Reading a minibinder interface on a Sulfurovum DUF1566 protein

The surface this binder covers is made of short helices and loops. One part displays aromatic rings, asparagines and lysines, and a neighbouring part sets an arginine among nonpolar side chains. The target is a DUF1566 domain-containing protein from an unclassified Sulfurovum, and the binder is a helical miniprotein of 75 residues. The structures here are computed models, so every effect on binding is a prediction and none is a measurement.

Target sequence: MKKIVLVPLSLFFFTVFANGEWLNPSEQICTQNYGKVTEAGCKSNWYSAKKICSASDARLPSMDEFKELISSCGGNAKSFKSNKNNAQYQSCYKEKSLHALGDYWSETFYSVRLASPWIVNLESGYKNDYANGSSNYVTCVR

Starting binder: MRRLRRGLYTMEELEELVDEELEEVEEEELQPLYEFVMDAIEAQAREKGMSADELNKLQKEQVKKIIDKFEEIHQ

The binder meets the target with its second and third helices. Its Tyr34 lies against target Val112 and Ala115, and should not be confused with the target's own Tyr34, at the other end of the site. Each variant makes one edit to the template, meaning the best design so far, and is compared with it.

1. Problem: What happens when binder serine 51, in a loop, changes to threonine? Solution: The predicted effect is neutral, and the template stays. Either side chain only grazes target Tyr34, so the extra methyl group seems to have little to engage.

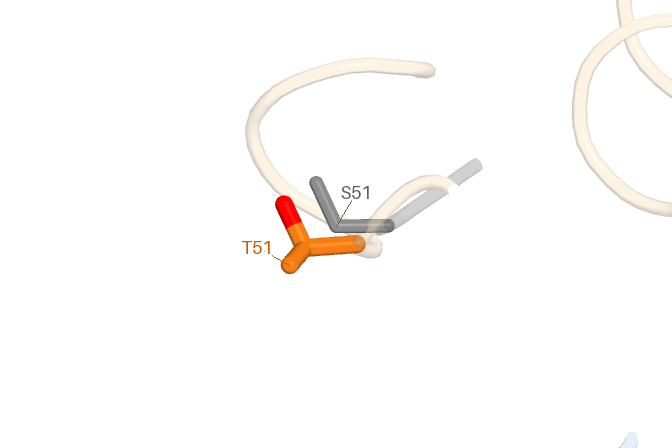
Serine 51 to threonine, with the old side chain gray and the new one orange; target residues, blue in these close-ups, are too distant to appear here. The close-ups each come from a single predicted structure, whose polar contacts are dashed; only those that persist from model to model count as bonds in the text.

2. Problem: How does lysine 60 to serine, in helix 3, affect the design? Solution: Predicted binding is stronger, and this variant becomes the template. The lysine only brushed target Asn132 and Gly133, whereas serine sits against Asn132. Nearby, binder Asn56 settles against target Asn45 and gains a hydrogen bond to the Gly133 backbone. Removing a long, charged side chain may let this region seat better.

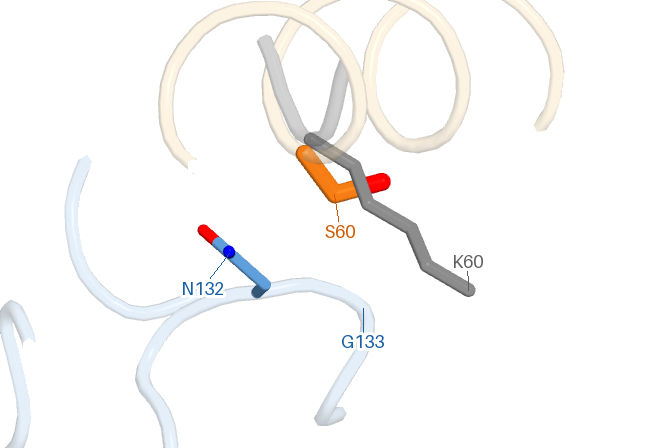
Lysine 60 to serine, with target Asn132 and Gly133.

3. Problem: What follows from changing serine 60 to phenylalanine? Solution: The prediction is about level, so serine is retained. The ring rests on target Gly133 instead of Asn132, and binder Asn56 loses its close fit against target Asn45. Since a large residue does as well as a small one, the earlier gain probably owes more to losing lysine than to serine's size.

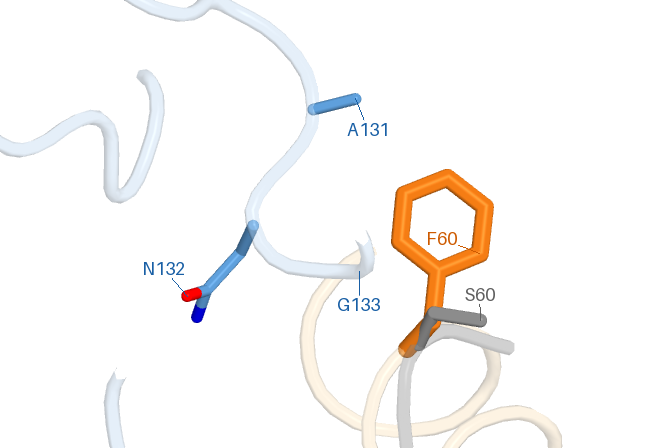
Serine 60 to phenylalanine, with target Ala131, Asn132 and Gly133.

4. Problem: How does isoleucine 67 to valine, in helix 3, fare? Solution: It comes out ahead in the prediction and is carried forward. Both residues lie against target Leu114, so the contacts do not explain the gain. Valine keeps the branched, nonpolar shape with one carbon fewer, which might be an easier fit.

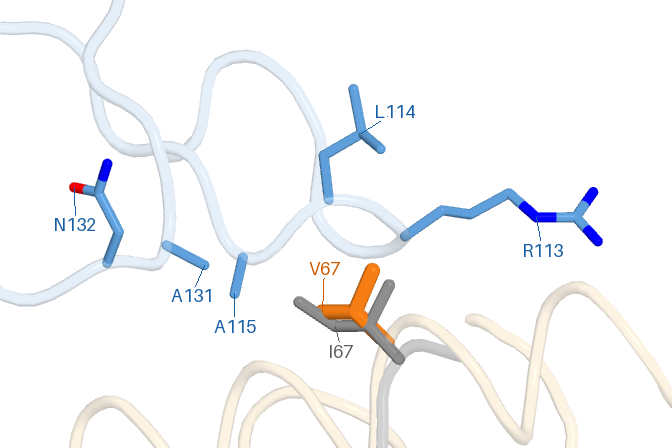
Isoleucine 67 to valine, with target Arg113, Leu114, Ala115, Ala131 and Asn132.

5. Problem: What does leucine 30 to phenylalanine do in helix 2? Solution: Predicted binding is much weaker, and leucine stays. The ring keeps leucine's contacts with target Val112 and Arg113 and also reaches Ala115. However, binder Tyr34 loses its packing against target Phe109 and Val112, along with its hydrogen bond to the Val112 backbone. The ring may be displacing that neighbour.

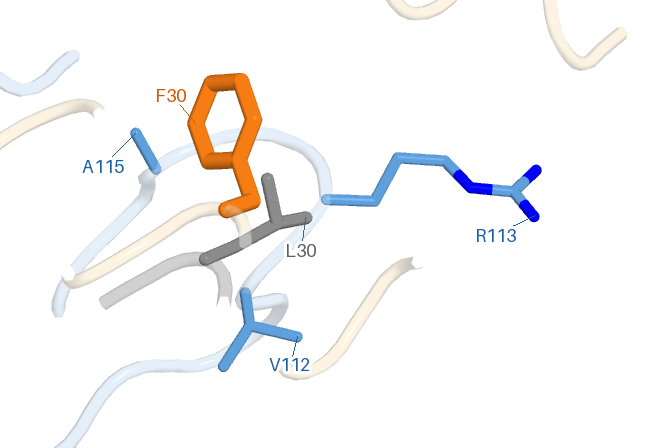
Leucine 30 to phenylalanine, with target Val112, Arg113 and Ala115.

6. Problem: And what about leucine 30 to methionine? Solution: The predicted effect is strongly negative, so the template holds. Methionine gives up target Arg113 and only skims Val112, while binder Tyr34 again loses target Phe109 and Val112. All three residues tried here are nonpolar, which suggests that leucine's particular branched shape is what suits the site.

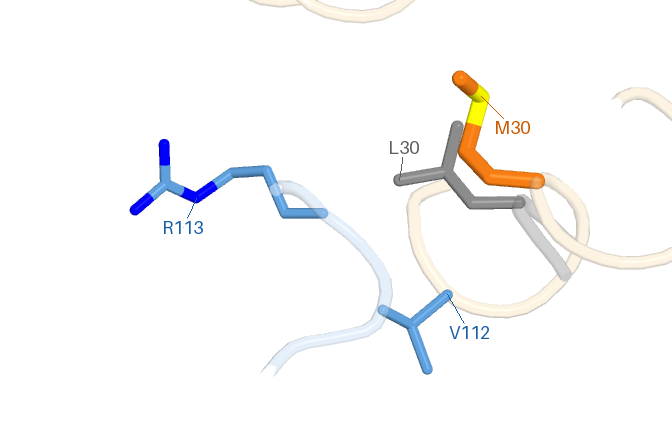
Leucine 30 to methionine, with target Val112 and Arg113.

7. Problem: What is the effect of phenylalanine 70 to serine, in helix 3? Solution: The variant falls far behind in the prediction and is dropped. The ring lay against target Arg113, while serine makes no lasting contact with the target. Binder Leu30 and Tyr34 also lose contacts with target Val112. Arginine pairs well with aromatic faces, and this ring may additionally brace the surrounding binder residues.

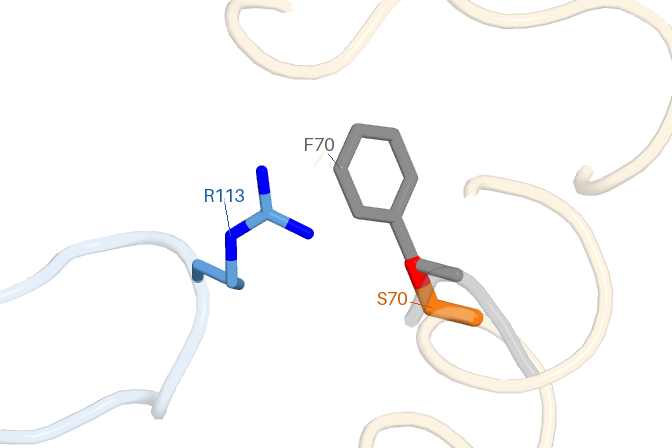
Phenylalanine 70 to serine, with target Arg113.

8. Problem: How does the design respond to glutamate 35 to lysine, in helix 2? Solution: The edit is computed to be unfavorable and is not kept. Glutamate formed a salt bridge with target Lys50, whereas lysine merely brushes target Tyr47. Reversing the charge removes an attraction to a positive part of the target, which is the likely cost.

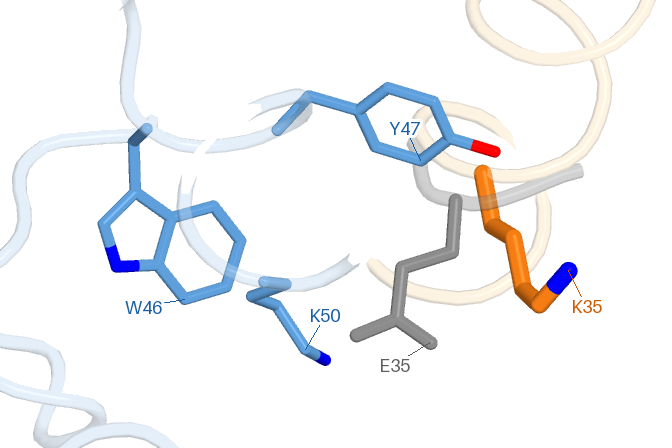
Glutamate 35 to lysine, with target Trp46, Tyr47 and Lys50.

9. Problem: What comes of glutamine 59 to asparagine, in helix 3? Solution: The predicted effect is negative and large, so glutamine remains. Glutamine hydrogen-bonded to target Asn45. Asparagine carries the same amide on a chain one carbon shorter and makes only glancing contact with target Asn45 and Gly133. It apparently cannot span the gap.

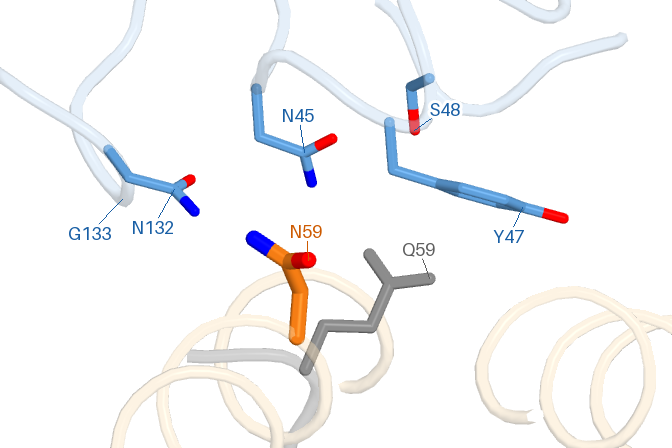
Glutamine 59 to asparagine, with target Asn45, Tyr47, Ser48, Asn132 and Gly133.

10. Problem: What happens with arginine 46 to lysine, in helix 2? Solution: Predicted binding is weaker, and the template is unchanged. Lysine still lies along target Tyr34 but lacks arginine's hydrogen bond to the target Gln32 backbone. Positive charge alone seems insufficient, and the reach and hydrogen-bond donors of arginine's guanidinium group probably matter.

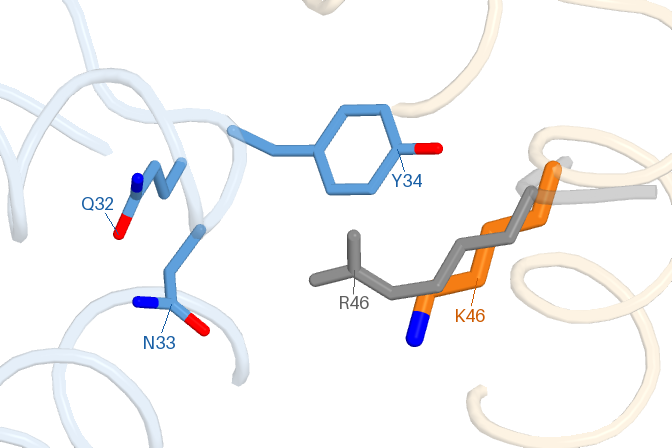
Arginine 46 to lysine, with target Gln32, Asn33 and Tyr34.

11. Problem: How does arginine 46 to phenylalanine compare? Solution: It comes out far behind in the prediction and is set aside. Phenylalanine cannot donate the hydrogen bond to target Gln32, and it hardly reaches target Tyr34. Losing both of arginine's roles may explain why it fares worse than lysine, which preserves the packing.

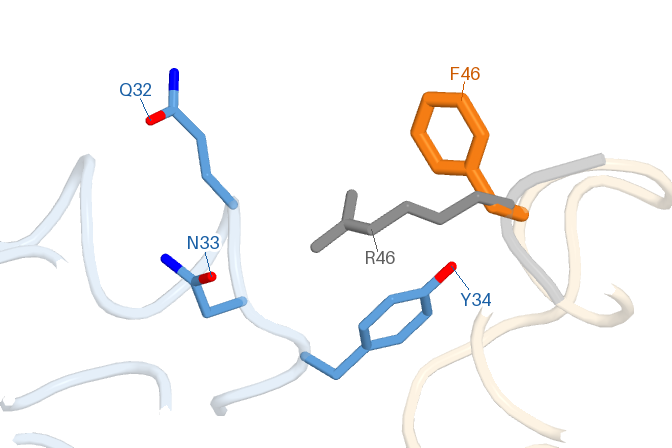
Arginine 46 to phenylalanine, with target Gln32, Asn33 and Tyr34.

12. Problem: What does glutamine 59 to methionine do? Solution: Predicted binding is essentially unchanged, and the template keeps glutamine. The hydrogen bond to target Asn45 disappears, but methionine nestles against target Tyr47 and Asn132, and binder Glu42 gains a hydrogen bond to that Tyr47. Taken with the asparagine variant, this suggests that position 59 needs length more than it needs an amide.

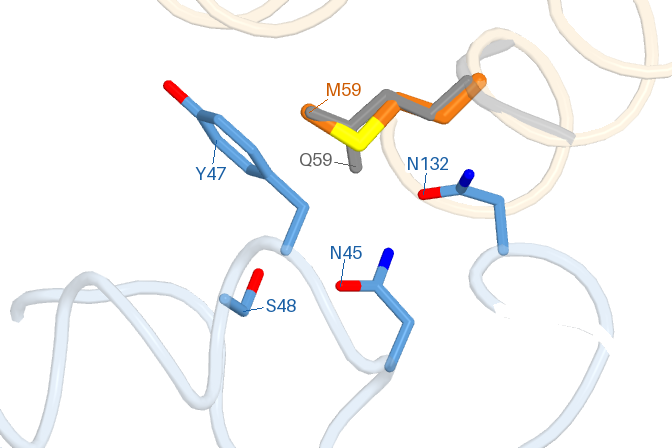
Glutamine 59 to methionine, with target Asn45, Tyr47, Ser48 and Asn132.

13. Problem: What is the result of alanine 43 to isoleucine, in helix 2? Solution: The predicted effect is positive, making this the new template. Neither residue has a persistent contact with the target. Elsewhere on the helix, binder Glu35 now presses against target Trp46 and Lys50, and binder Met38 against Trp46. The benefit is presumably indirect, perhaps from packing within the binder that adjusts how the helix sits.

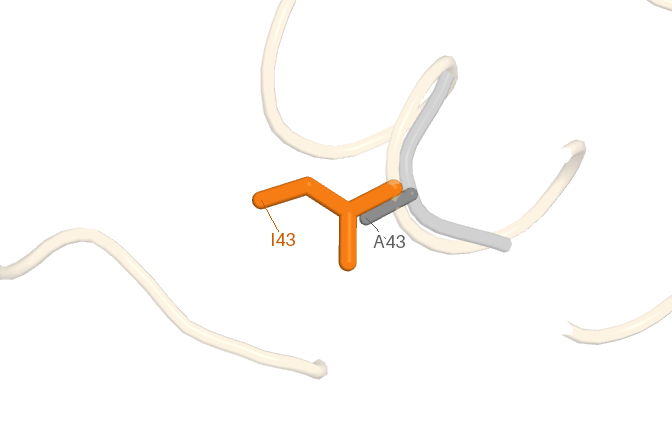
Alanine 43 to isoleucine, with no target residue near enough to be drawn.

14. Problem: How does glutamate 42 to aspartate, in helix 2, turn out? Solution: The two are roughly even in the prediction, and glutamate stays. In this template, glutamate rests on target Tyr34 and forms a salt bridge with target Lys51. Aspartate lies against target Tyr47 instead, while the backbone of binder Ala45 and Met50 gains hydrogen bonds to target Tyr34. These new contacts may offset the lost ones.

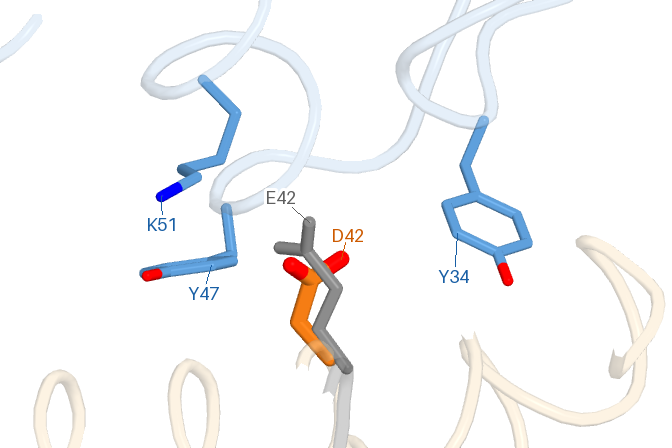
Glutamate 42 to aspartate, with target Tyr34, Tyr47 and Lys51.

15. Problem: What follows from glutamate 35 to arginine? Solution: The edit is computed to be highly unfavorable and is discarded. Glutamate fitted against target Trp46, Tyr47 and Lys50, with a salt bridge to the lysine. Arginine loses all this and brings its own positive charge near Lys50. Together with the lysine variant, it points to a preference for negative charge here.

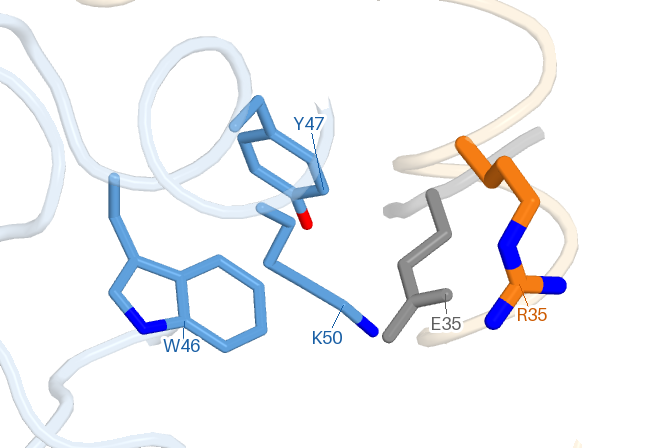
Glutamate 35 to arginine, with target Trp46, Tyr47 and Lys50.

16. Problem: What about glutamate 42 to serine? Solution: The variant comes out behind in the prediction, leaving the template as it is. Serine loses the packing on target Tyr34 and the salt bridge to target Lys51, and only grazes target Tyr47. Aspartate held level without that bridge, so serine may suffer from lacking both negative charge and substitute packing.

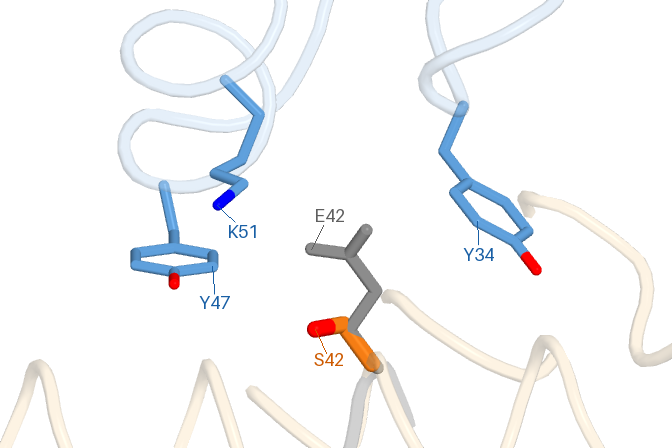
Glutamate 42 to serine, with target Tyr34, Tyr47 and Lys51.

17. Problem: What does serine 51 to asparagine do in the binder's loop? Solution: The predicted effect is negligible, and serine is kept. Asparagine, like serine and threonine, just skims target Tyr34, and other contacts are undisturbed. This peripheral position seems indifferent among these small polar residues.

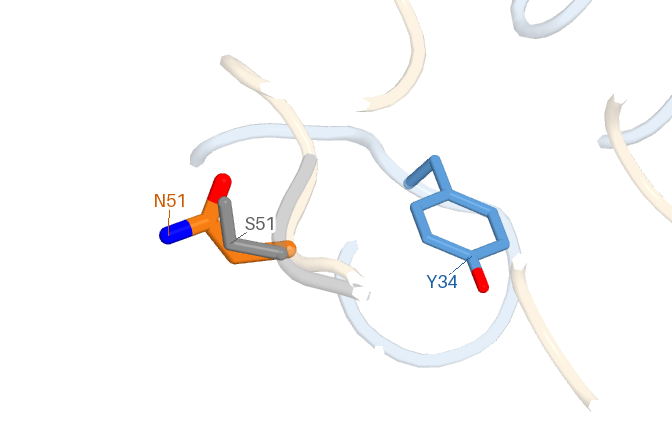
Serine 51 to asparagine, with target Tyr34.

18. Problem: How does alanine 52 to asparagine, in helix 3, affect the design? Solution: Predicted binding is far weaker, so alanine remains. Asparagine keeps alanine's contact with target Tyr34 and adds hydrogen bonds to the backbone of target Thr31 and Gly35. At the other end of the site, though, binder Leu30 loses target Val112 and binder Tyr34 loses target Phe109. The larger residue may shift the whole binder, costing more than the new bonds return.

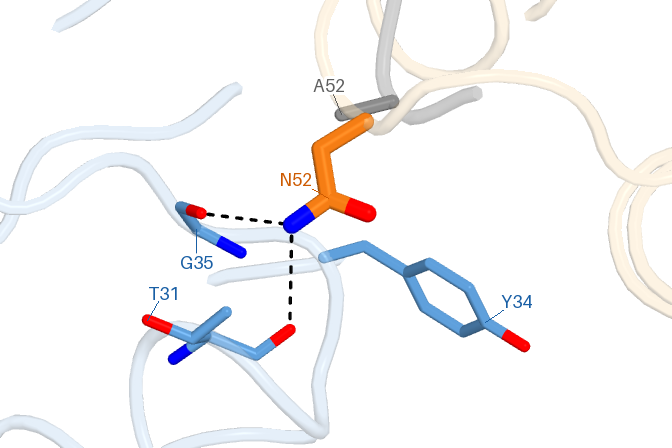
Alanine 52 to asparagine, with target Thr31, Tyr34 and Gly35.

19. Problem: What is the outcome of valine 67 to serine? Solution: The edit is computed to be unfavorable, and valine stays. In this template valine sits against target Arg113 and Leu114. Serine trades that packing for a hydrogen bond to the Arg113 backbone, while binder Tyr34 loses its own bond to that backbone. Of the residues tried, a compact nonpolar one appears to suit this spot best.

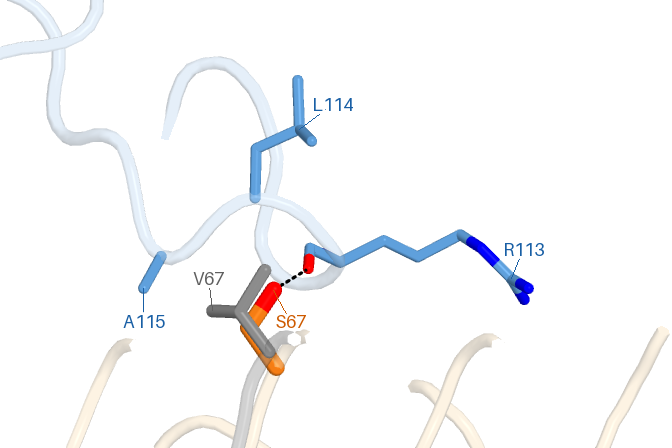
Valine 67 to serine, with target Arg113, Leu114 and Ala115.

The best design overall is variant 13, which combines lysine 60 to serine, isoleucine 67 to valine and alanine 43 to isoleucine. It comes out far ahead of the start in the prediction, and its interface is modelled with confidence.

Final binder: MRRLRRGLYTMEELEELVDEELEEVEEEELQPLYEFVMDAIEIQAREKGMSADELNKLQSEQVKKIVDKFEEIHQ

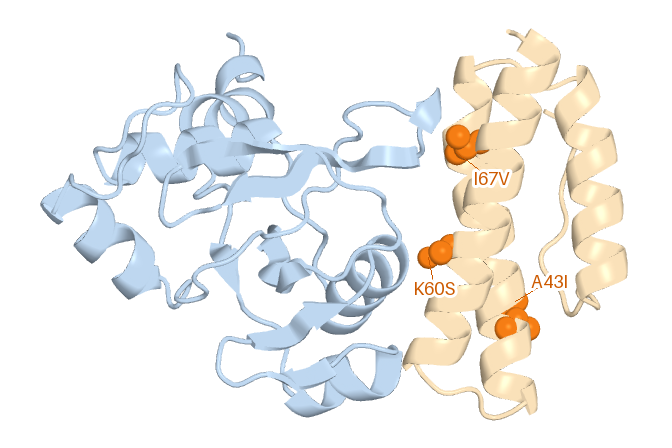
The whole final complex, with the target pale blue, the binder pale orange and the side chains that differ from the start as orange spheres.

What does this target want from a binder? Around target Val112, Arg113 and Leu114, the predictions favor closely fitted nonpolar side chains: binder Leu30, Val67 and the ring of Phe70. Binder Tyr34 is never edited, but its contacts erode in many of the variants that fall behind, so it appears worth protecting.

Near target Lys50 and Lys51, the predictions favor acidic residues, with glutamate at binder position 35 and glutamate or aspartate at 42. Around target Tyr34, they favor arginine at binder position 46 and a small alanine at 52. Binder position 59 does best with a long side chain, glutamine or methionine, and isoleucine is preferred to alanine at 43, away from direct contact. Position 51 accepts small polar residues, and 60 takes serine or phenylalanine.

The predictions argue against positive charge at binder positions 35 and 60, reshaping Leu30, shortening Gln59, and serine at 42, 67 or 70. They also discourage adding hydrogen bonds at the expense of packing already in place.